Q: The target is a short chain dehydrogenase from Bacillaceae, possibly just one domain of it: MRKVAIVTGGVSGIGKAICKELVGRHVFVIIADINEHDGRLLEAELNKDTSNARFVELNVIDFENVEHVISNVYEEFQRLDYLFNNAGIAMYGEIYDMTIDN

The starting minibinder is: MVVILPFRSKEEVEALLRDVEENNPFAELVEAEELKEALKSALGKMDILERLNPDGKFYLQFPASEKLAEVIRERAEKLGIEVRVGDISSDLL

In silico complex, binder last:
Amino acid sequence: MRKVAIVTGGVSGIGKAICKELVGRHVFVIIADINEHDGRLLEAELNKDTSNARFVELNVIDFENVEHVISNVYEEFQRLDYLFNNAGIAMYGEIYDMTIDN
Amino acid sequence: MVVILPFRSKEEVEALLRDVEENNPFAELVEAEELKEALKSALGKMDILERLNPDGKFYLQFPASEKLAEVIRERAEKLGIEVRVGDISSDLL
Repeated sequence: MRKVAIVTGGVSGIGKAICKELVGRHVFVIIADINEHDGRLLEAELNKDTSNARFVELNVIDFENVEHVISNVYEEFQRLDYLFNNAGIAMYGEIYDMTIDN
Repeated sequence: MVVILPFRSKEEVEALLRDVEENNPFAELVEAEELKEALKSALGKMDILERLNPDGKFYLQFPASEKLAEVIRERAEKLGIEVRVGDISSDLL
């Protein structure tokens, strides 16, 4: 029985890399992200040969949604071995960028 | 580079958050506010995981400048908190 992981922010650069690495280690991956279009593309890519991943829409600032997704994964698979929480790459202005607008 | 924090407990998250809030070396880094927000967000998700599966593993990860990664490594090590820095690879996961 394969280990199960949830990767939040799973379609972003770091999240995508983690998803691919986990699939390569024979871990079933829940790709949890707000970006459905890119999430479905990644899901299809990772499932090319066999079932390795599933996309689930997740808005990380919606606590009820987060709890729902995590709970549903646990209930369906009867395990949840890893929760990879990618802190979003917050767009923050470097000092130079902030002064350009003024 | 990528920082990975395989937190063992909410106590570790709270300790690192408190250190970030109280120690001015972080105030010199543009990324420090993002680190605080990431740690606060991690507490909420850890609550959910612990209620459902206390044996589950929780990881917080993010890209970081070399400066931020080194500060996090130094502070986490002083607090006894595991930290991994590098590329996404089998050694980090």

How does it sit?

A: The structures and the binding verdicts here both come from computation, not measurement. Binder strand 2 pairs with a target strand, with Lys57, Tyr59 and Gln61 hydrogen-bonding backbone to backbone along the target's Asp81 to Ala87. On one side, binder helix 3 lies against the target's Val66, Glu67 and Ile70, with a salt bridge from Arg51 to Glu67. On the other, the binder's tail follows the target helix bearing Ala17, Glu21 and Arg25. Each trial alters the parent, meaning the best design so far.

Q: Do L49R and I88A impair binding?

A: Yes, predicted binding is severely impaired. The parent's Leu49, in helix 3, rests against the target's Leu80 and Leu83, and its tail residue Ile88 against Ala17. The variant cannot be placed reliably. A charge among leucines and a shortened hydrophobic side chain could each be costly.

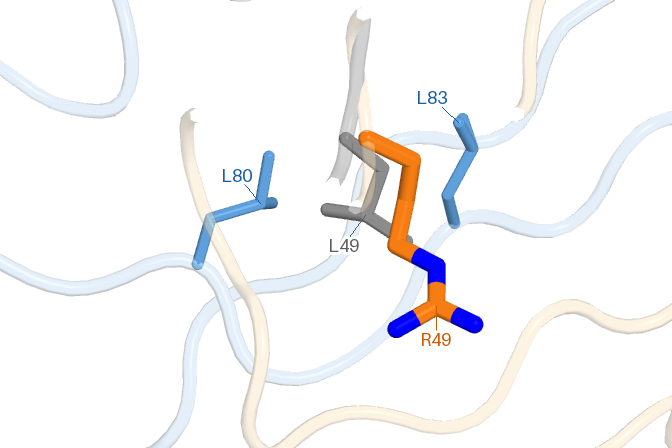
L49R, laid onto the parent's pose, by the target's Leu80 and Leu83, with the old side chain gray, the new orange and target residues blue. Each close-up shows one of several predicted models, with close polar atoms joined by dashes; the description keeps to bonds found in a majority of the models.

Q: Would K57G and L93D likely compromise the hold on the target?

A: Yes, the modelled hold is far weaker, with no dependable pose. Binder Lys57 pairs with the target strand and leans on Tyr82, while Leu93 meets the target's Glu21 and Phe84. Glycine may loosen the strand, and aspartate may be repelled by Glu21.

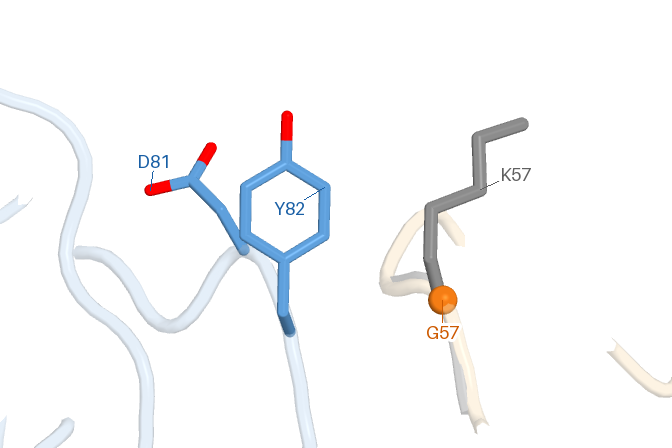
K57G beside the target's Asp81 and Tyr82.

Q: After E34A, L49T and I88F, does the binder bind more or less avidly?

A: Less avidly, the prediction says. Binder Phe88 extends beyond the target's Ala17 to Ile14 and Ile18, but Thr49 only grazes Ile70 and Leu83, giving up leucine's packing. Position 34 in helix 3 is marginal either way. The small, polar threonine is a plausible culprit, though not isolated.

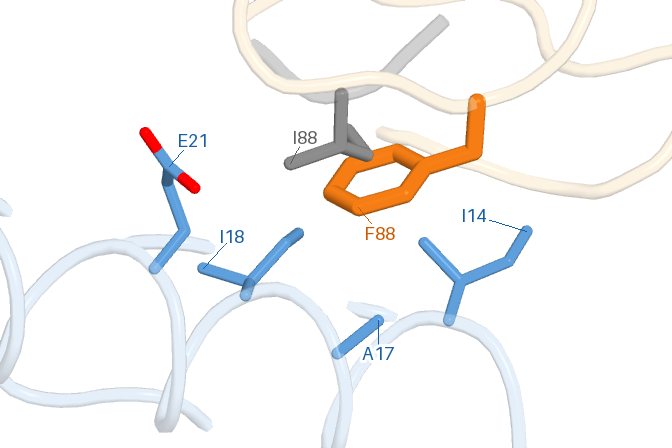
I88F with the target's Ile14, Ala17, Ile18 and Glu21.

Q: Are R51Y, N53F and Y59K tolerated without loss of affinity?

A: No, predicted affinity falls steeply, and no credible pose emerges. The swaps remove binder Arg51's salt bridge, loop residue Asn53's hydrogen bond to the target's Leu80 backbone, and Tyr59's ring against the target's Phe84. Their separate costs are unknown.

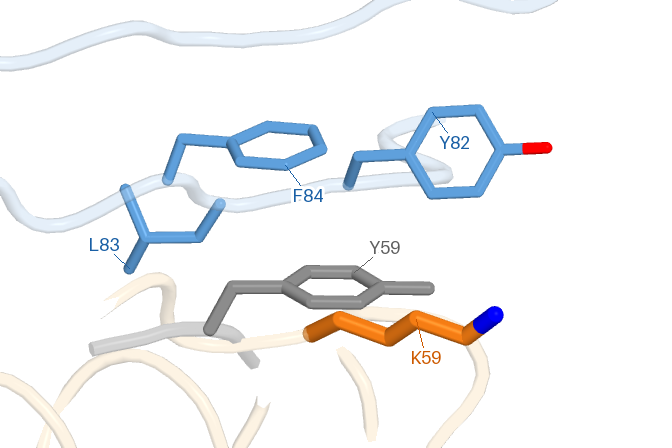
Y59K, laid onto the parent's pose, by the target's Tyr82, Leu83 and Phe84.

Q: Is binding worse or better with K45I and L52Y?

A: Better, as modelled, and this becomes the parent. In helix 3, Lys45 lies against the target's Val66 and Asn85, whereas Ile45 meets Val66 and Leu83, a natural hydrophobic match. Tyr52 keeps leucine's contacts with the target's Ile70 and Ser71, reaches Tyr74 and hydrogen-bonds to Glu67. Binder Leu92 also settles against the target. Either swap could be responsible.

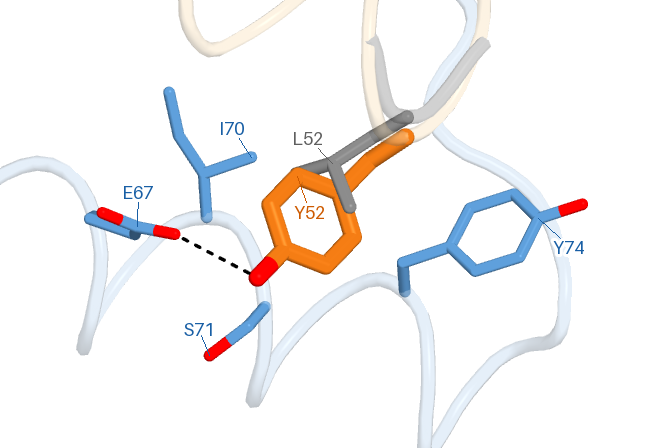
L52Y among the target's Glu67, Ile70, Ser71 and Tyr74.

Q: Say we engineer L60I and P63S into strand 2. Gain, loss, or no real change?

A: A large predicted loss. Binder Leu60 sits against the target's Asn85, which Ile60 only skims. Pro63 in this parent just brushes the target's Ala87, and Ser63 just brushes Ile14. These small shifts hardly explain the drop; altered strand geometry might.

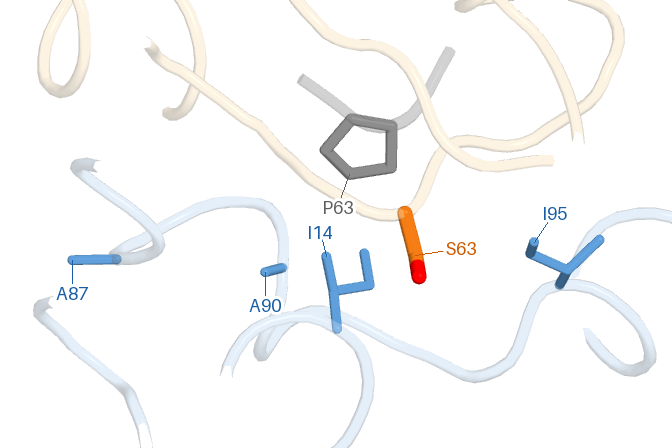
P63S near the target's Ile14, Ala87, Ala90 and Ile95.

Q: Do the loop swaps G56P and L92F impair binding?

A: No, predicted binding is left about the same, and the parent stays. Binder Pro56 nestles against the target's Leu80, Asp81 and Tyr82, where glycine makes little contact. Phe92 keeps the target's Phe84 but loses leucine's contacts with Glu21 and Leu22. Gains and losses may cancel.

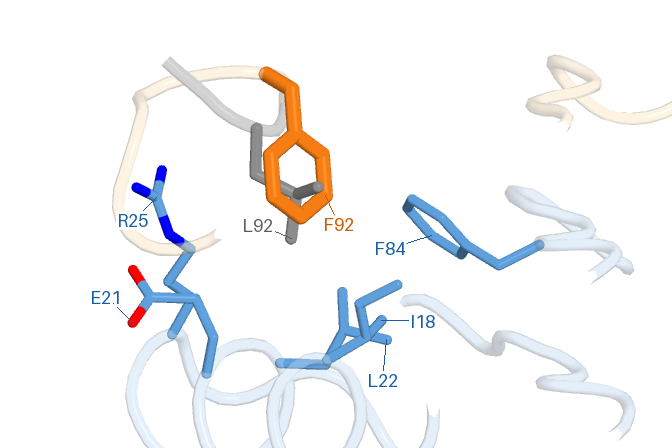
L92F with the target's Ile18, Glu21, Leu22, Arg25 and Phe84.

Q: Would I45V, F62I and L93E likely compromise the hold?

A: Yes, it is expected to weaken. Binder Val45 retains the target's Val66 and Leu83, and Ile62 in strand 2 picks up the target's Ile89. The clearest loss is in the tail: Leu93 lies against the target's Leu22, Arg25, Tyr82 and Phe84, while Glu93 merely grazes Arg25. A charge probably suits that largely hydrophobic patch poorly.

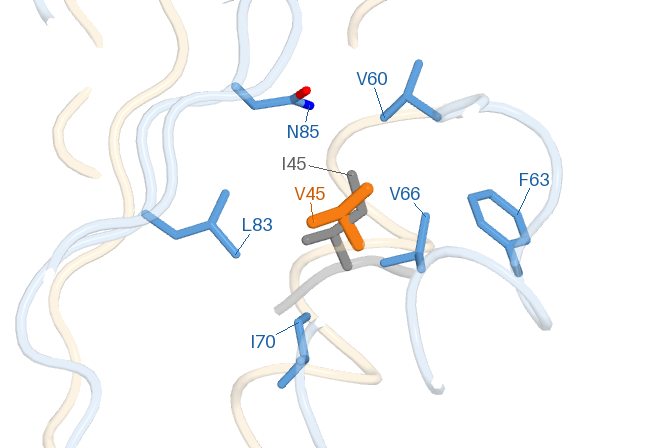
I45V among the target's Val60, Phe63, Val66, Ile70, Leu83 and Asn85.

Q: After Y52L, Q61V and S89L, is binding more or less avid?

A: More avid, by prediction, and all three carry forward. Binder Leu89 trades serine's backbone hydrogen bond to the target's Arg25 for hydrophobic contact with Ala17 and Ile18. Val61, a good strand former, keeps the target's Ile18, Phe84 and Asn86 and the pairing with Asn85, though it loses Ile14 and glutamine's other hydrogen bonds. The restored Leu52 meets only the target's Ile70, so tyrosine's wider reach appears dispensable. No swap can be credited alone.

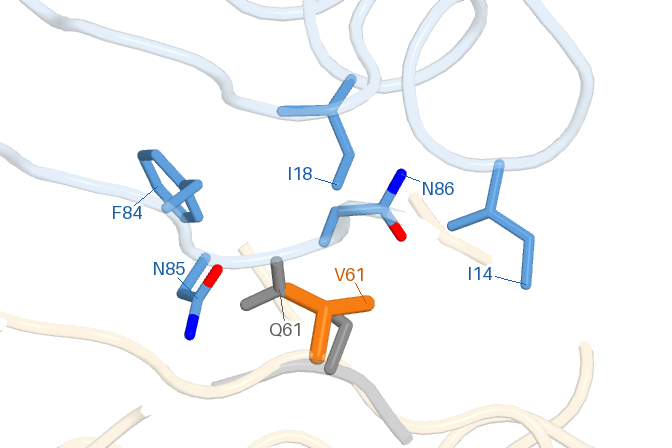
Q61V with the target's Ile14, Ile18, Phe84, Asn85 and Asn86.

Q: Is N53A tolerated without loss of affinity?

A: Yes, computed affinity is essentially unchanged, and the parent keeps Asn53. Alanine loses the hydrogen bond to the target's Leu80 backbone but still contacts Tyr74 and now rests against Leu80. That bond looks optional.

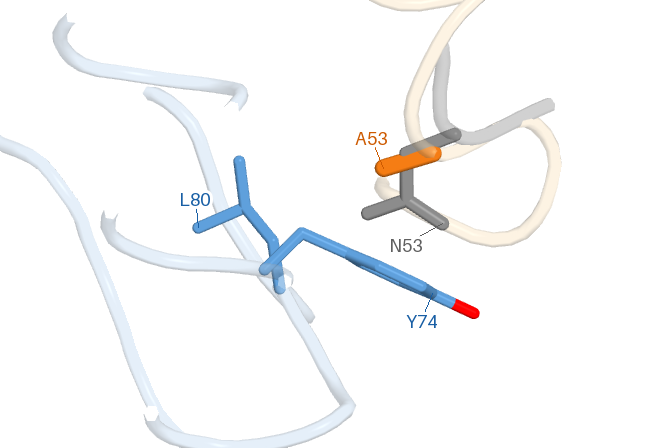
N53A beside the target's Tyr74 and Leu80.

Q: Is binding worse or better with F58L, E82D and L89S?

A: Far worse, in the prediction. Binder Phe58, on strand 2, spans the target's Leu83 and Asn85, while Leu58 reaches only Leu83. Ser89 gives up the target's Ala17 and Ile18, and binder loop position 82 has no lasting contact either way. Lost packing at 58, 89 or both is the likely cause.

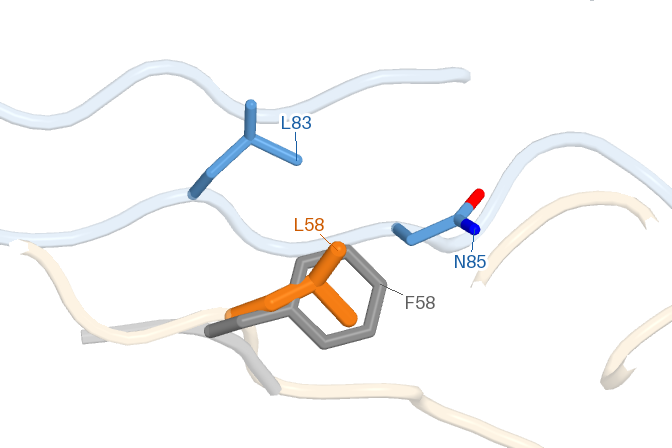
F58L against the target's Leu83 and Asn85.

Q: Say we make F58V and P63E. Gain, loss, or no real change?

A: A large modelled loss. Binder Val58 scarcely reaches the target's Leu83 and leaves Asn85. Glu63 contacts the target's Ile14, as proline does in this parent, but puts a charge beside a hydrophobic residue. The pose shifts, and binder Val2 leaves Ile14.

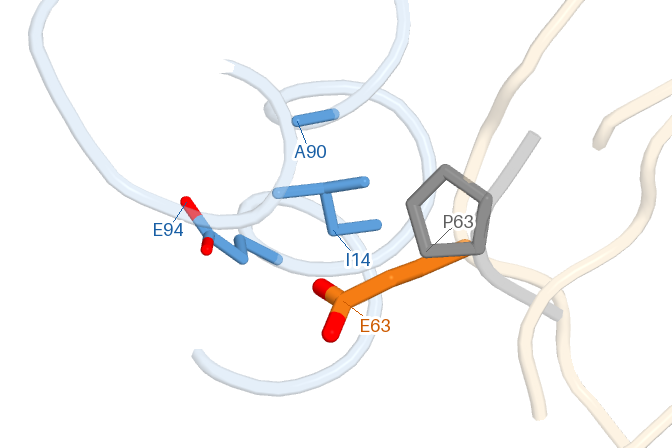
P63E near the target's Ile14, Ala90 and Glu94.

Q: Does F58V alone impair binding?

A: Yes, predicted binding is impaired, though less than with P63E added, which suggests glutamate carries its own cost. Valine again makes only glancing contact with the target's Leu83, and binder Ile45 slips off the target's Phe63 and Val66. The large ring probably both fills space and supports neighbouring contacts.

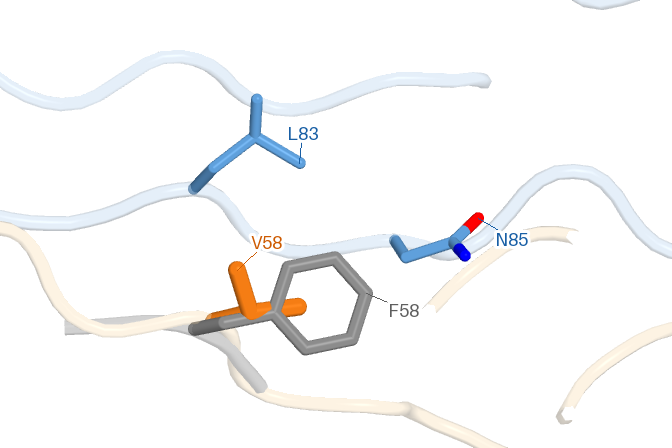
F58V against the target's Leu83 and Asn85.

Q: Would A42I and I45L in helix 3 likely compromise the hold?

A: Yes, and greatly, as modelled. Binder Ile42 presses against the target's Asn85, which alanine hardly reaches. Leu45 keeps the target's Leu83 but exchanges Phe63 and Val66 for Asn85, and binder Phe58 loses both Leu83 and Asn85. Crowding may push the ring out.

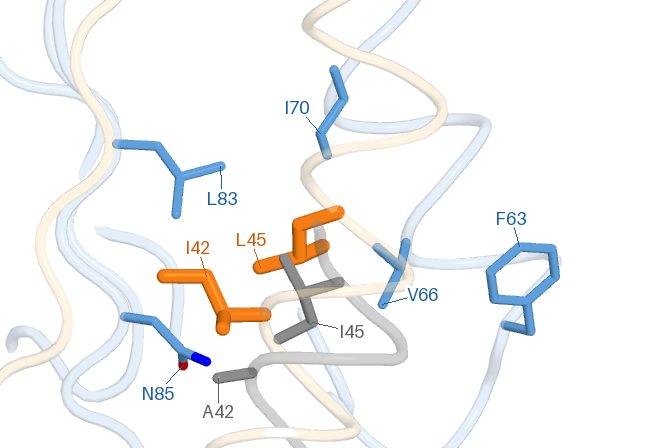
I45L and A42I with the target's Phe63, Val66, Ile70, Leu83 and Asn85.

Q: After V61L, is binding more or less avid?

A: Less avid, the prediction suggests. Binder Leu61 has the same target partners as valine, Ile18, Phe84 and Asn86, and the same backbone pairing with Asn85, so contacts do not explain it. Valine's compact shape and stronger strand preference may matter.

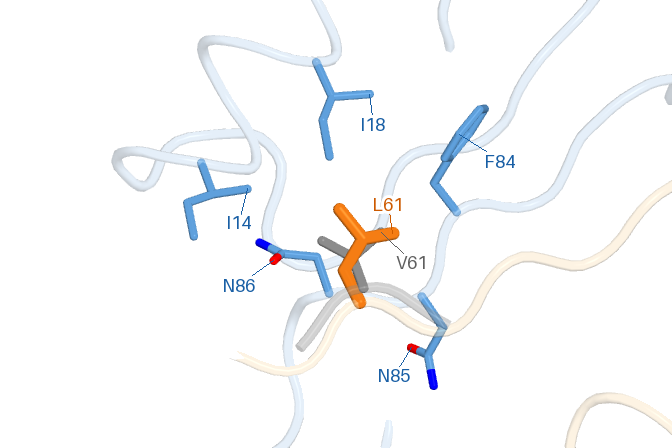
V61L with the target's Ile14, Ile18, Phe84, Asn85 and Asn86.

Q: Is S41N tolerated without loss of affinity?

A: Yes, predicted affinity even improves, making this the parent. Ser41 in binder helix 3 hydrogen-bonds to the target's Asn85. Asparagine keeps that bond and also reaches the backbone of the target's Val60. Since the swap stands alone, the longer amide bridging these partners is a likely explanation.

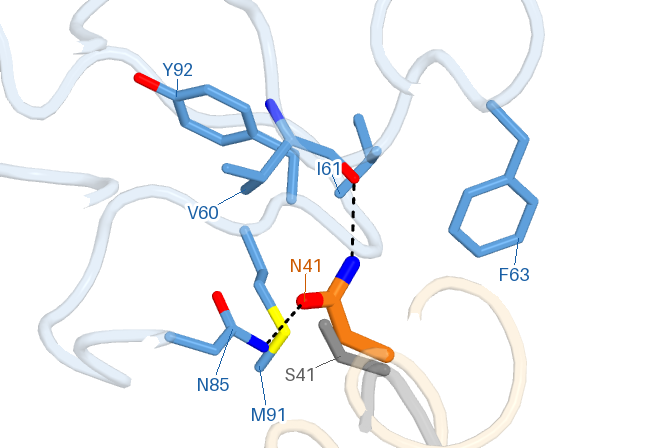
S41N among the target's Val60, Ile61, Phe63, Asn85, Met91 and Tyr92.

Q: Is binding worse or better with E37G?

A: Neither; predicted binding is about the same, so the parent stands. Glu37 in helix 3 has no persistent target contact, and glycine only brushes the target's Ile89 and Gly93. Binder Glu34 gains contact with the target's Ala90, to no evident benefit.

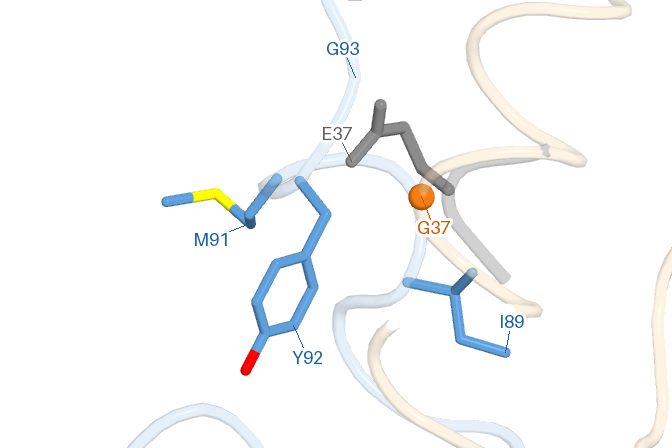
E37G near the target's Ile89, Met91, Tyr92 and Gly93.

Q: Which design comes out best overall?

A: The one carrying S41N, K45I, Q61V and S89L. It is predicted to bind far better than the start, with a confidently modelled interface. Its sequence is: MVVILPFRSKEEVEALLRDVEENNPFAELVEAEELKEALKNALGIMDILERLNPDGKFYLVFPASEKLAEVIRERAEKLGIEVRVGDILSDLL

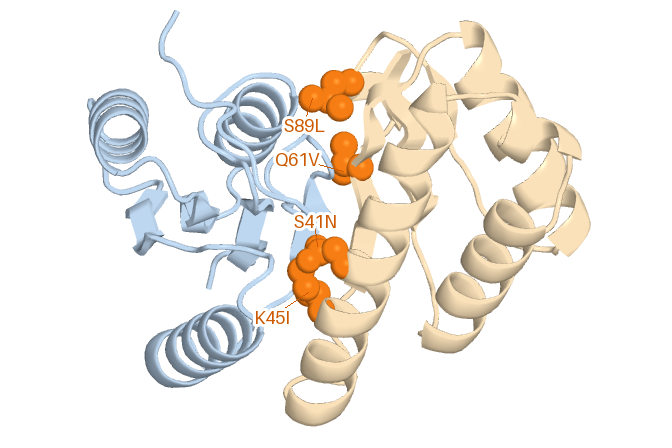
The final complex, with the target pale blue, the binder pale orange and side chains that differ from the start as orange spheres.

Q: What does this target want from a binder?

A: The predictions favor a strand paired with the target's Asp81 to Asn85, with hydrophobic cover on both sides. On that binder strand, they favor a large ring at 58 over the target's Leu83 and Asn85, and valine over leucine at 61. Helix 3 does best with Asn41 bridging the target's Val60 backbone and Asn85. Those preferences rest on single swaps.

Grouped swaps give less certain support to binder Ile45 and Leu49 against the target's hydrophobic Phe63, Val66 and Leu83 surface, Leu89 against Ala17 and Ile18, and Leu93 against Phe84. The best design also retains Lys57, Tyr59, Leu60 and Pro63 along the strand, and Arg51's salt bridge to the target's Glu67. Binder positions 37 and 53 appear more forgiving.

The predictions disfavor shrinking binder Phe58 and, more tentatively, putting charged or small polar side chains at binder positions 49, 63 and 93, glycine in the paired strand, or extra bulk around the target's Asn85.